The target is an AcrR family transcriptional regulator from Microlunatus.

Target sequence: MAVQRGILNVGAIIEHGIALADAGGLDAVSMRAIAERLGTGVMSLYRHVPNKEALIGLMVDTVSDRYSYPDHSDLDWRQSLTVLARTDWAMYLDHPWTLVASATSRPPVGPSTVRAMEWAYSAIAELGLSAQDTTGVIMAVTVHVQGVARQAIAERRLAEATGVDAAEWWRQQLTALDSGDHPLLEPIVQGFVEGDTERWLEFDLKLILDGVERRAAR

Starting binder sequence: SPEDDQIISRLDELLIIFGREEVGMSEDDIAANVDALGEADNEAEFLAAFKERLGAELDRRFRAFVARQ

The predicted pose of the binder on its target:
Amino acid sequence: MAVQRGILNVGAIIEHGIALADAGGLDAVSMRAIAERLGTGVMSLYRHVPNKEALIGLMVDTVSDRYSYPDHSDLDWRQSLTVLARTDWAMYLDHPWTLVASATSRPPVGPSTVRAMEWAYSAIAELGLSAQDTTGVIMAVTVHVQGVARQAIAERRLAEATGVDAAEWWRQQLTALDSGDHPLLEPIVQGFVEGDTERWLEFDLKLILDGVERRAAR
Amino acid sequence: SPEDDQIISRLDELLIIFGREEVGMSEDDIAANVDALGEADNEAEFLAAFKERLGAELDRRFRAFVARQ
């Protein structure tokens, strides 16, 4: 049913934008494409959302709102930062365009993202760190998850496109290279063959949290 | 094309700003103009339709406005 005559709402615009982004990335999102899907004139959309940038911000905030955070009373600070990392990971893998929109120096900021930031900040308040150090800890976790998720998404796309997964690709590199001049090449390749991005995320998170613990003990 | 869709969406946004801020069009006139140009599939079609609908003077002013952005 067309929603042209004032039954159009910002929620419908956002959901169609999310559907387009899920199917074809942020480049598939346009105000005209959404208007076509809704069966309405594009100006009806502009009365609710001023431009694509604003829409993407609303889309990220809407997707972020689908993820809930437990009460801190059930978790210690390490567990809380682990929940933060795994929640971001799940969102980025489920909706890769949210990574593209979020991994920037000026990410979208809305009610859901503010709640997540407040939850994260309160998660480590017991550590007694300065505001600067607290932000630094949250950023260390957040930026690292973004980096590992980017690698995981890229690898998923390459495996689908080529029919060759990362382990097989790395074994081919060992065969193609002369390991005689490079004594660490075989163990390096073995590390990539046996690893995966999710295991690296968990390993790296432990290193970060161990460092946070040492910082807070000072 | 995705590239054309992005360019046309930007032109829609600039038309709205131009109409509201540069010309002082009513909101109804802005909406009518944006909707009338809705059949354009690329930049050349958009600008041609703009000129046909809004005339040479507004076309000149719009092109100058777009260039300043």
């Amino acid at each position: 049913m067309a929603v042209q005559r004032g039954i159009l709402n910002v929620g419908a615009i956002i959901e169609h934008g999310i559907a387009l982004a899920d199917a074809g990335g942020l480049d598939a999102v346009s105000m005209r494409a959404i208007a076509e899907r809704l069966g309405t004139g594009v100006m009806s959309l502009y009365r609710h959302v001023p431009n694509k940038e604003a829409l993407i911000g609303l889309m990220v905030d809407t997707v972020s709102d689908r993820y809930s955070y437990p009460d801190h009373s059930d978790l210690d600070w390490r567990q809380s930062l682990t929940v933060l990392a795994r929640t971001d990971w799940a969102m980025y893998l489920d909706h890769p365009w949210t990574l593209v929109a979020s991994a920037t120096s000026r990410p979208p900021v809305g009610p859901s993202t503010v709640r997540a930031m407040e939850w994260a900040y309160s998660a480590i308040a017991e550590l007694g760190l300065s505001a600067q150090d607290t932000t630094g800890v949250i950023m260390a976790v957040t930026v690292h998850v973004q980096g590992v998720a980017r690698q995981a998404i890229a690898e998923r796309r390459l495996a689908e496109a080529t029919g060759v997964d990362a382990a097989e690709w790395w074994r081919q590199q060992l065969t193609a290279l002369d390991s005689g001049d490079h004594p660490l090449l075989e163990p390096i390749v073995q590390g990539f063959v046996e690893g995966d991005t999710e295991r690296w995320l968990e390993f790296d998170l432990k290193l970060i949290l161990d460092g946070v613990e040492r910082r807070a003990a000072r | 094309s995705p590239e054309d869709d992005q360019i046309i969406s930007r032109l829609d946004e600039l038309l709205i700003i131009f109409g509201r801020e540069e010309v002082g069009m009513s909101e109804d006139d802005i909406a009518a103009n944006v909707d009338a140009l809705g059949e354009a599939d690329n930049e050349a079609e958009f600008l041609a339709a703009f000129k046909e609908r809004l005339g040479a003077e507004l076309d000149r002013r719009f092109r100058a406005f777009v260039a300043r952005q």

All structures and effects on binding described here are estimates from a prediction model, not measured results.

## Variant 1: positions 9 and 39

Carrying S to D at position 9 and E to M at position 39, the binder is probably much stronger than the starting design. In the binder's first helix, S9 makes only a backbone hydrogen bond to the target's Y46. D9 instead lies against target residues S30, M31 and K52, hydrogen-bonds to the M31 backbone and forms a salt bridge with K52. A carboxylate suits a site that offers both a backbone amide and a positive charge.

In the second helix, E39 only grazes the target's R32, whereas M39 bonds to it through the backbone. That arginine also trades its salt bridge with binder D12 for one with binder D41. This variant cannot divide the credit between the mutations, and both enter the baseline, the best design so far.

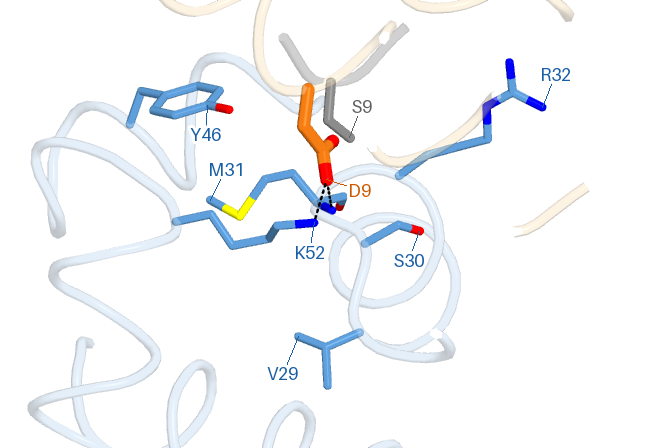
S to D at position 9 near target S30, M31, Y46 and K52, with the old side chain gray, the new one orange and target residues blue. Each close-up shows one of several predicted models, with close polar atoms joined by dashes; only those that persist from model to model count as bonds in the text.

## Variant 2: position 31

The predicted binding call for A to L at position 31 is a loss. Binder A31, in the second helix, rests against the target's M43. Leucine keeps that contact and reaches target R47, and new contacts appear elsewhere, but binder I16 and I30 both lose M43. A larger side chain may disturb how its neighbors fit around the methionine. The baseline keeps A31.

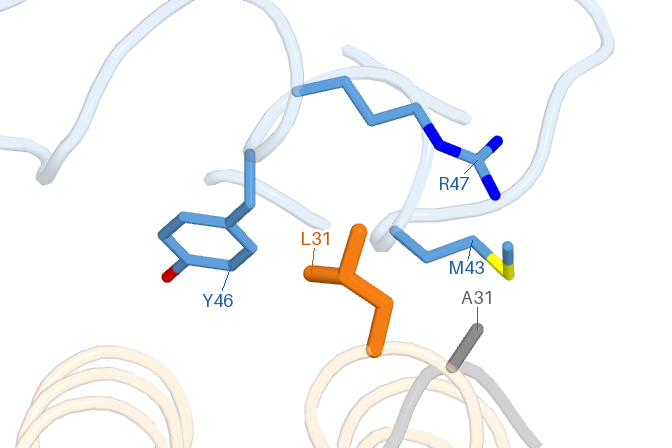
A to L at position 31, with target M43, Y46 and R47.

## Variant 3: position 35

The binder is changed by D to L at position 35, and what follows for binding is a large predicted impairment. From the second helix, D35 hydrogen-bonds to the target backbone at V42 and M43. Leucine has no polar side-chain atoms to do this and finds no lasting contact, while binder V34 also loses M43. Although these target residues are hydrophobic, what they offer position 35 appears to be their polar backbone. D35 stays.

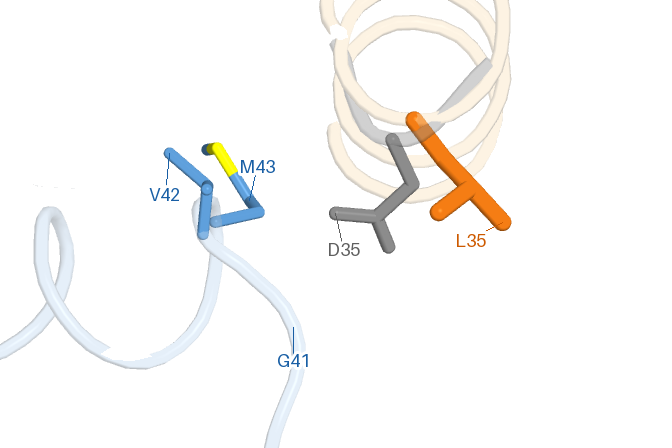
D to L at position 35, with target G41, V42 and M43.

## Variant 4: position 31

Applied to this binder, A to K at position 31 is predicted to be highly detrimental to binding. Like leucine, lysine extends beyond the target's M43 to R47, but it also brings a positive charge toward that arginine. Farther away, binder D9 loses its salt bridge with target K52. Bulk may again be the problem, perhaps worsened by repulsion. The mutation is dropped.

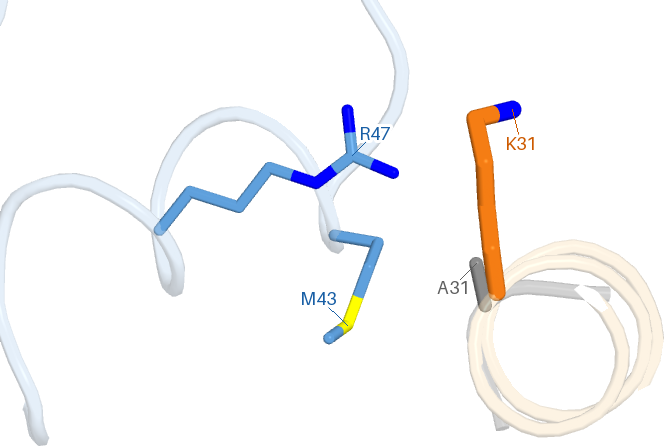
K in place of A at position 31, with target M43 and R47.

## Variant 5: positions 20 and 31

The variant with R to Q at position 20 and A to P at position 31 is modelled as a far worse binder than the baseline. R20, in the binder's first helix, only brushes target M43, and Q20 has no steady partner. P31 still touches M43, but binder I30 no longer does, and binder D9 loses target K52. Proline may distort the second helix, although the two mutations cannot be separated here. Neither is kept.

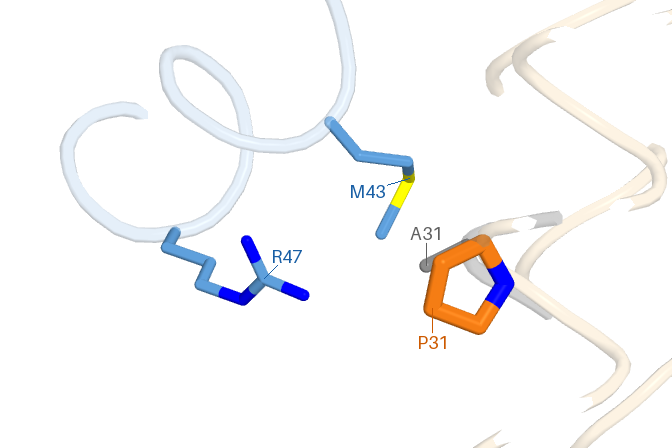
A to P at position 31, with target M43 and R47.

## Variant 6: position 38

With G to A at position 38, the binder is probably stronger than the baseline. Both residues hydrogen-bond to the target's R32 through their backbone. Around that arginine, binder I8, D12 and L37 gain contacts, while binder M39 and D41 lose theirs, so the contacts alone do not explain the gain. Alanine favors a helix more than glycine does and may steady this end of the second helix. A38 joins the baseline.

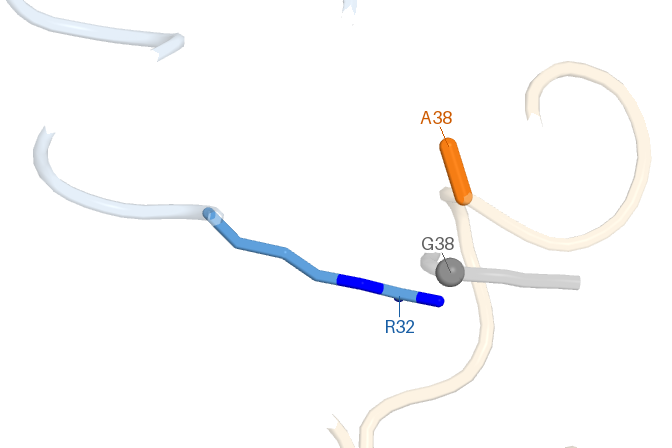
G to A at position 38, with target R32.

## Variant 7: positions 16 and 37

The computed call for I to Y at position 16 together with L to K at position 37 is a large loss. In the baseline, binder I16 sits against target M43 and Y46, and the backbone of binder L37 bonds to target R32. The variant cannot be placed reliably on the target, so there are no new contacts to read. Tyrosine may be too bulky, or lysine unwelcome near an arginine. Both mutations are discarded.

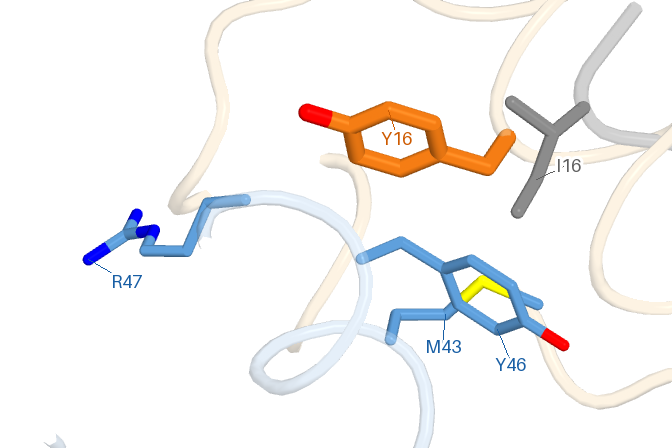
I to Y at position 16, with target M43, Y46 and R47.

## Variant 8: position 17

Changing I to P at position 17 brings a severe predicted impairment. I17, in the binder's first helix, has no steady target contact, yet the variant yields no trustworthy bound arrangement. The contacts offer no explanation. Proline lacks the amide hydrogen used in helical hydrogen bonds and may, in this particular sequence, unsettle the helix. The baseline is unchanged.

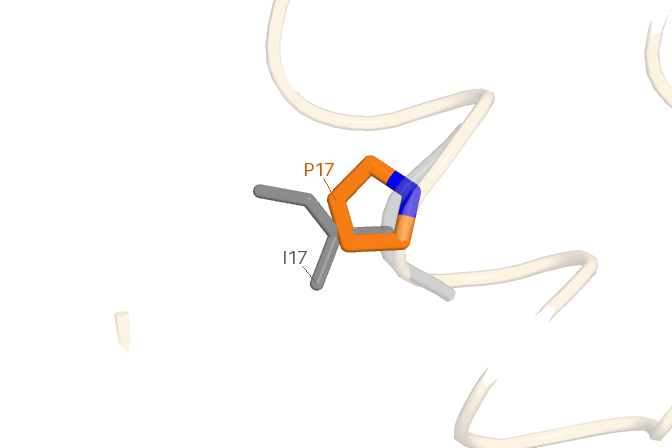
I to P at position 17, laid onto the earlier design's pose, with no target residue close enough to draw.

## Variant 9: position 9

Applied to the baseline, D to S at position 9 is expected to be very detrimental to binding. Serine returns to its backbone hydrogen bond with target Y46, giving up the contacts with target S30 and M31 and the salt bridge with K52. Because this reverses a single mutation from variant 1, it shows that the predictions favor aspartate in its own right, plausibly for its charge and hydrogen bonding. D9 remains.

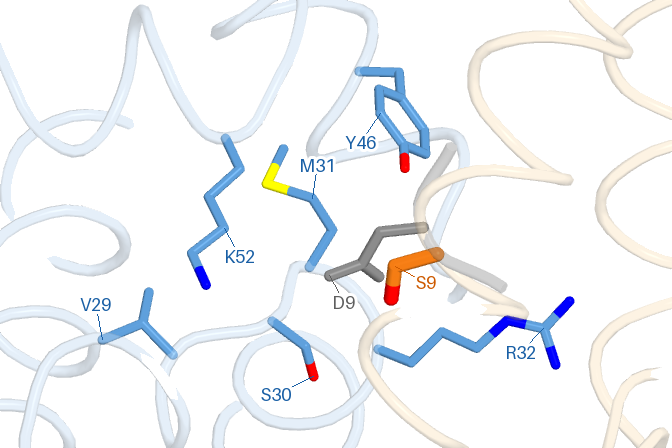
D to S at position 9, with target S30, M31, Y46 and K52.

## Variant 10: positions 13 and 38

The variant with E to D at position 13 and A to E at position 38 is predicted to bind far worse than the baseline. From the first helix, binder E13 lies against target Y46 and N51 and hydrogen-bonds to Y46 and the K52 backbone. No reliable complex emerges for the variant. Aspartate keeps the charge but may be too short to make those bonds. Equally, E38 may crowd the spot where binder A38 meets target R32. Neither mutation is retained.

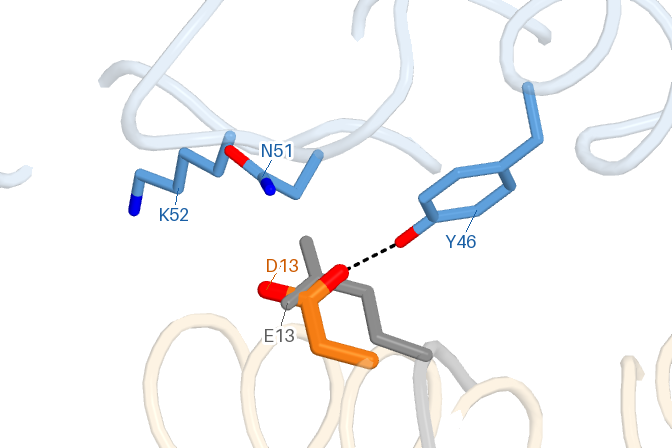
E to D at position 13, with target Y46, N51 and K52.

## Variant 11: positions 13 and 34

Carrying E to R at position 13 and V to L at position 34, the binder is probably much weaker than the baseline. R13 still touches target Y46 but loses the glutamate's hydrogen bonds, and binder D9 loses its salt bridge with target K52. A positive side chain plausibly fits poorly near that lysine. In the second helix, L34 sits against target V42 and M43, which V34 only skims, but any benefit is hidden in the combined result. The baseline stands.

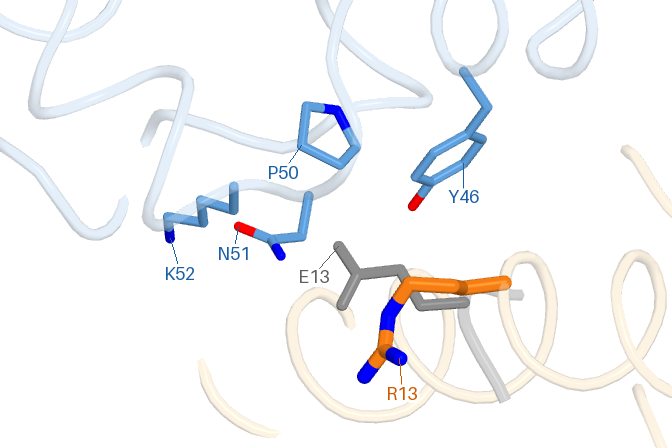
E to R at position 13, with target Y46, P50, N51 and K52.

## Variant 12: positions 13 and 37

For E to A at position 13 with L to M at position 37, the predicted call is a heavy loss. The model finds no dependable placement on the target. Alanine cannot supply the glutamate's hydrogen bonds to target Y46 and K52, whereas methionine could in principle keep L37's backbone bond to target R32. That makes position 13 the likelier cause, without isolating it. Both mutations are set aside.

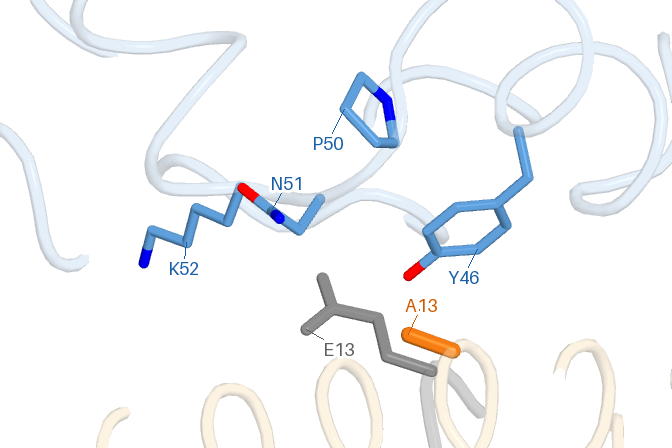
E to A at position 13, with target Y46, P50, N51 and K52.

## Variant 13: position 9

The binder is changed by D to T at position 9, and the computed result is a large impairment. Threonine touches target K52 but cannot form a salt bridge, and the contacts with target S30 and M31 disappear. As with serine, a neutral hydroxyl seems a poor substitute for the carboxylate. The baseline keeps D9.

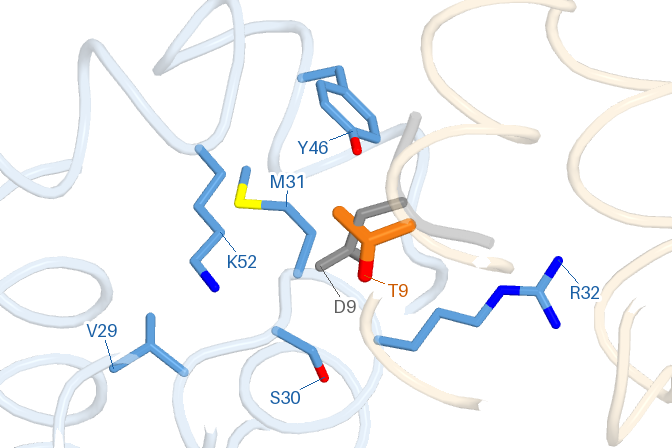
D to T at position 9, with target S30, M31, Y46 and K52.

## Variant 14: positions 12, 17 and 19

Applied together, D to A at position 12, I to P at position 17 and G to A at position 19 are predicted to be beneficial for binding. All lie in the binder's first helix. A12 gives up the salt bridge with target R32 and only grazes target Y46, while binder D5 takes over the pairing with R32. Positions 17 and 19 have no steady target contact before or after.

The same proline fares badly alone in variant 8, so its effect evidently depends on context. The helix-favoring alanines may compensate for it, but no single mutation can be credited. All three enter the baseline.

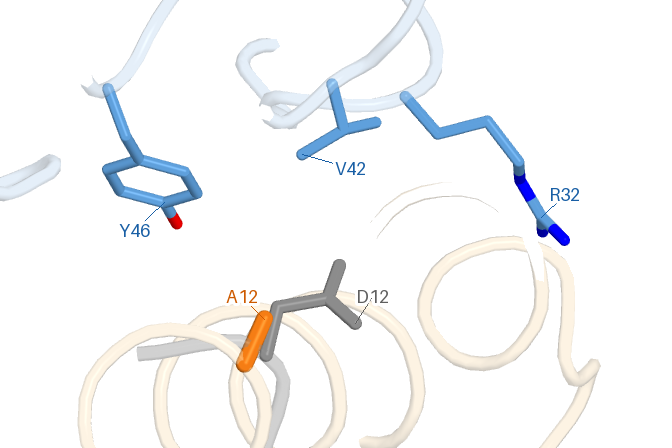
D to A at position 12, with target R32, V42 and Y46.

## Variant 15: positions 13, 30 and 40

The variant with E to L at position 13, I to F at position 30 and A to Q at position 40 is modelled as a much worse binder than the baseline. L13 still lies against target Y46 and N51 but makes none of the glutamate's hydrogen bonds, and binder D9 loses target K52. In the second helix, F30 loses I30's contact with target M43. In the following loop, Q40 preserves A40's backbone bond to target R32. The losses at positions 13 and 30 are both plausible causes, and none of the mutations is kept.

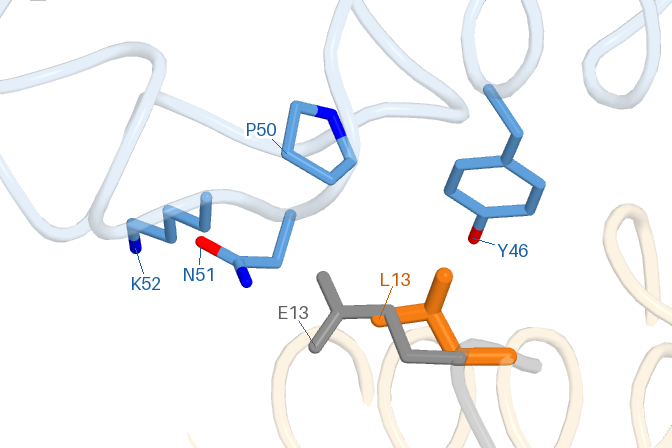
E to L at position 13, with target Y46, P50, N51 and K52.

## What the target wants

The best design is variant 14, which has a confidently modelled interface and is predicted to bind far better than the start. It carries D9, A12, P17, A19, A38 and M39.

Final binder sequence: SPEDDQIIDRLAELLIPFAREEVGMSEDDIAANVDALAMADNEAEFLAAFKERLGAELDRRFRAFVARQ

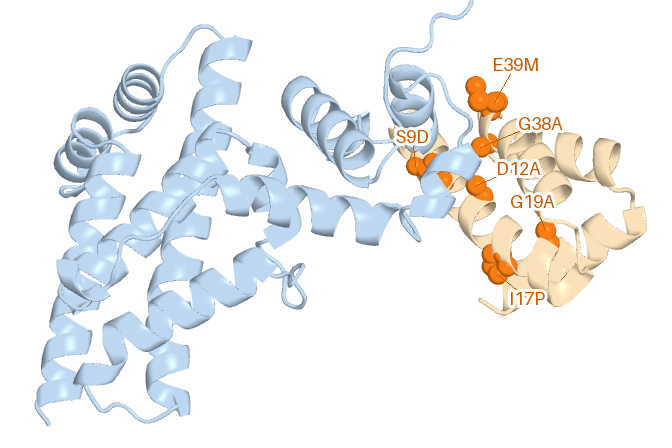
The final complex, with the target pale blue, the binder pale orange and the side chains that differ from the start as orange spheres.

The predictions favor well-placed carboxylates on the binder. D9 pairs with target K52 and bonds to the M31 backbone, and D35 bonds to the target backbone at V42 and M43. E13 reaches target Y46 and the K52 backbone, and every replacement fares poorly, though always alongside other mutations.

Around target M43, the favored design places hydrophobic side chains at binder positions 16, 30 and 34, with a small alanine at 31. Target R32 is held by binder D5 and D41 and the backbone at positions 39 and 40, with alanine preferred to glycine at nearby position 38. On these predictions, avoid neutral substitutes for the acids at 9, 13 and 35, bulk or positive charge at 31, and helical prolines introduced without checking their context.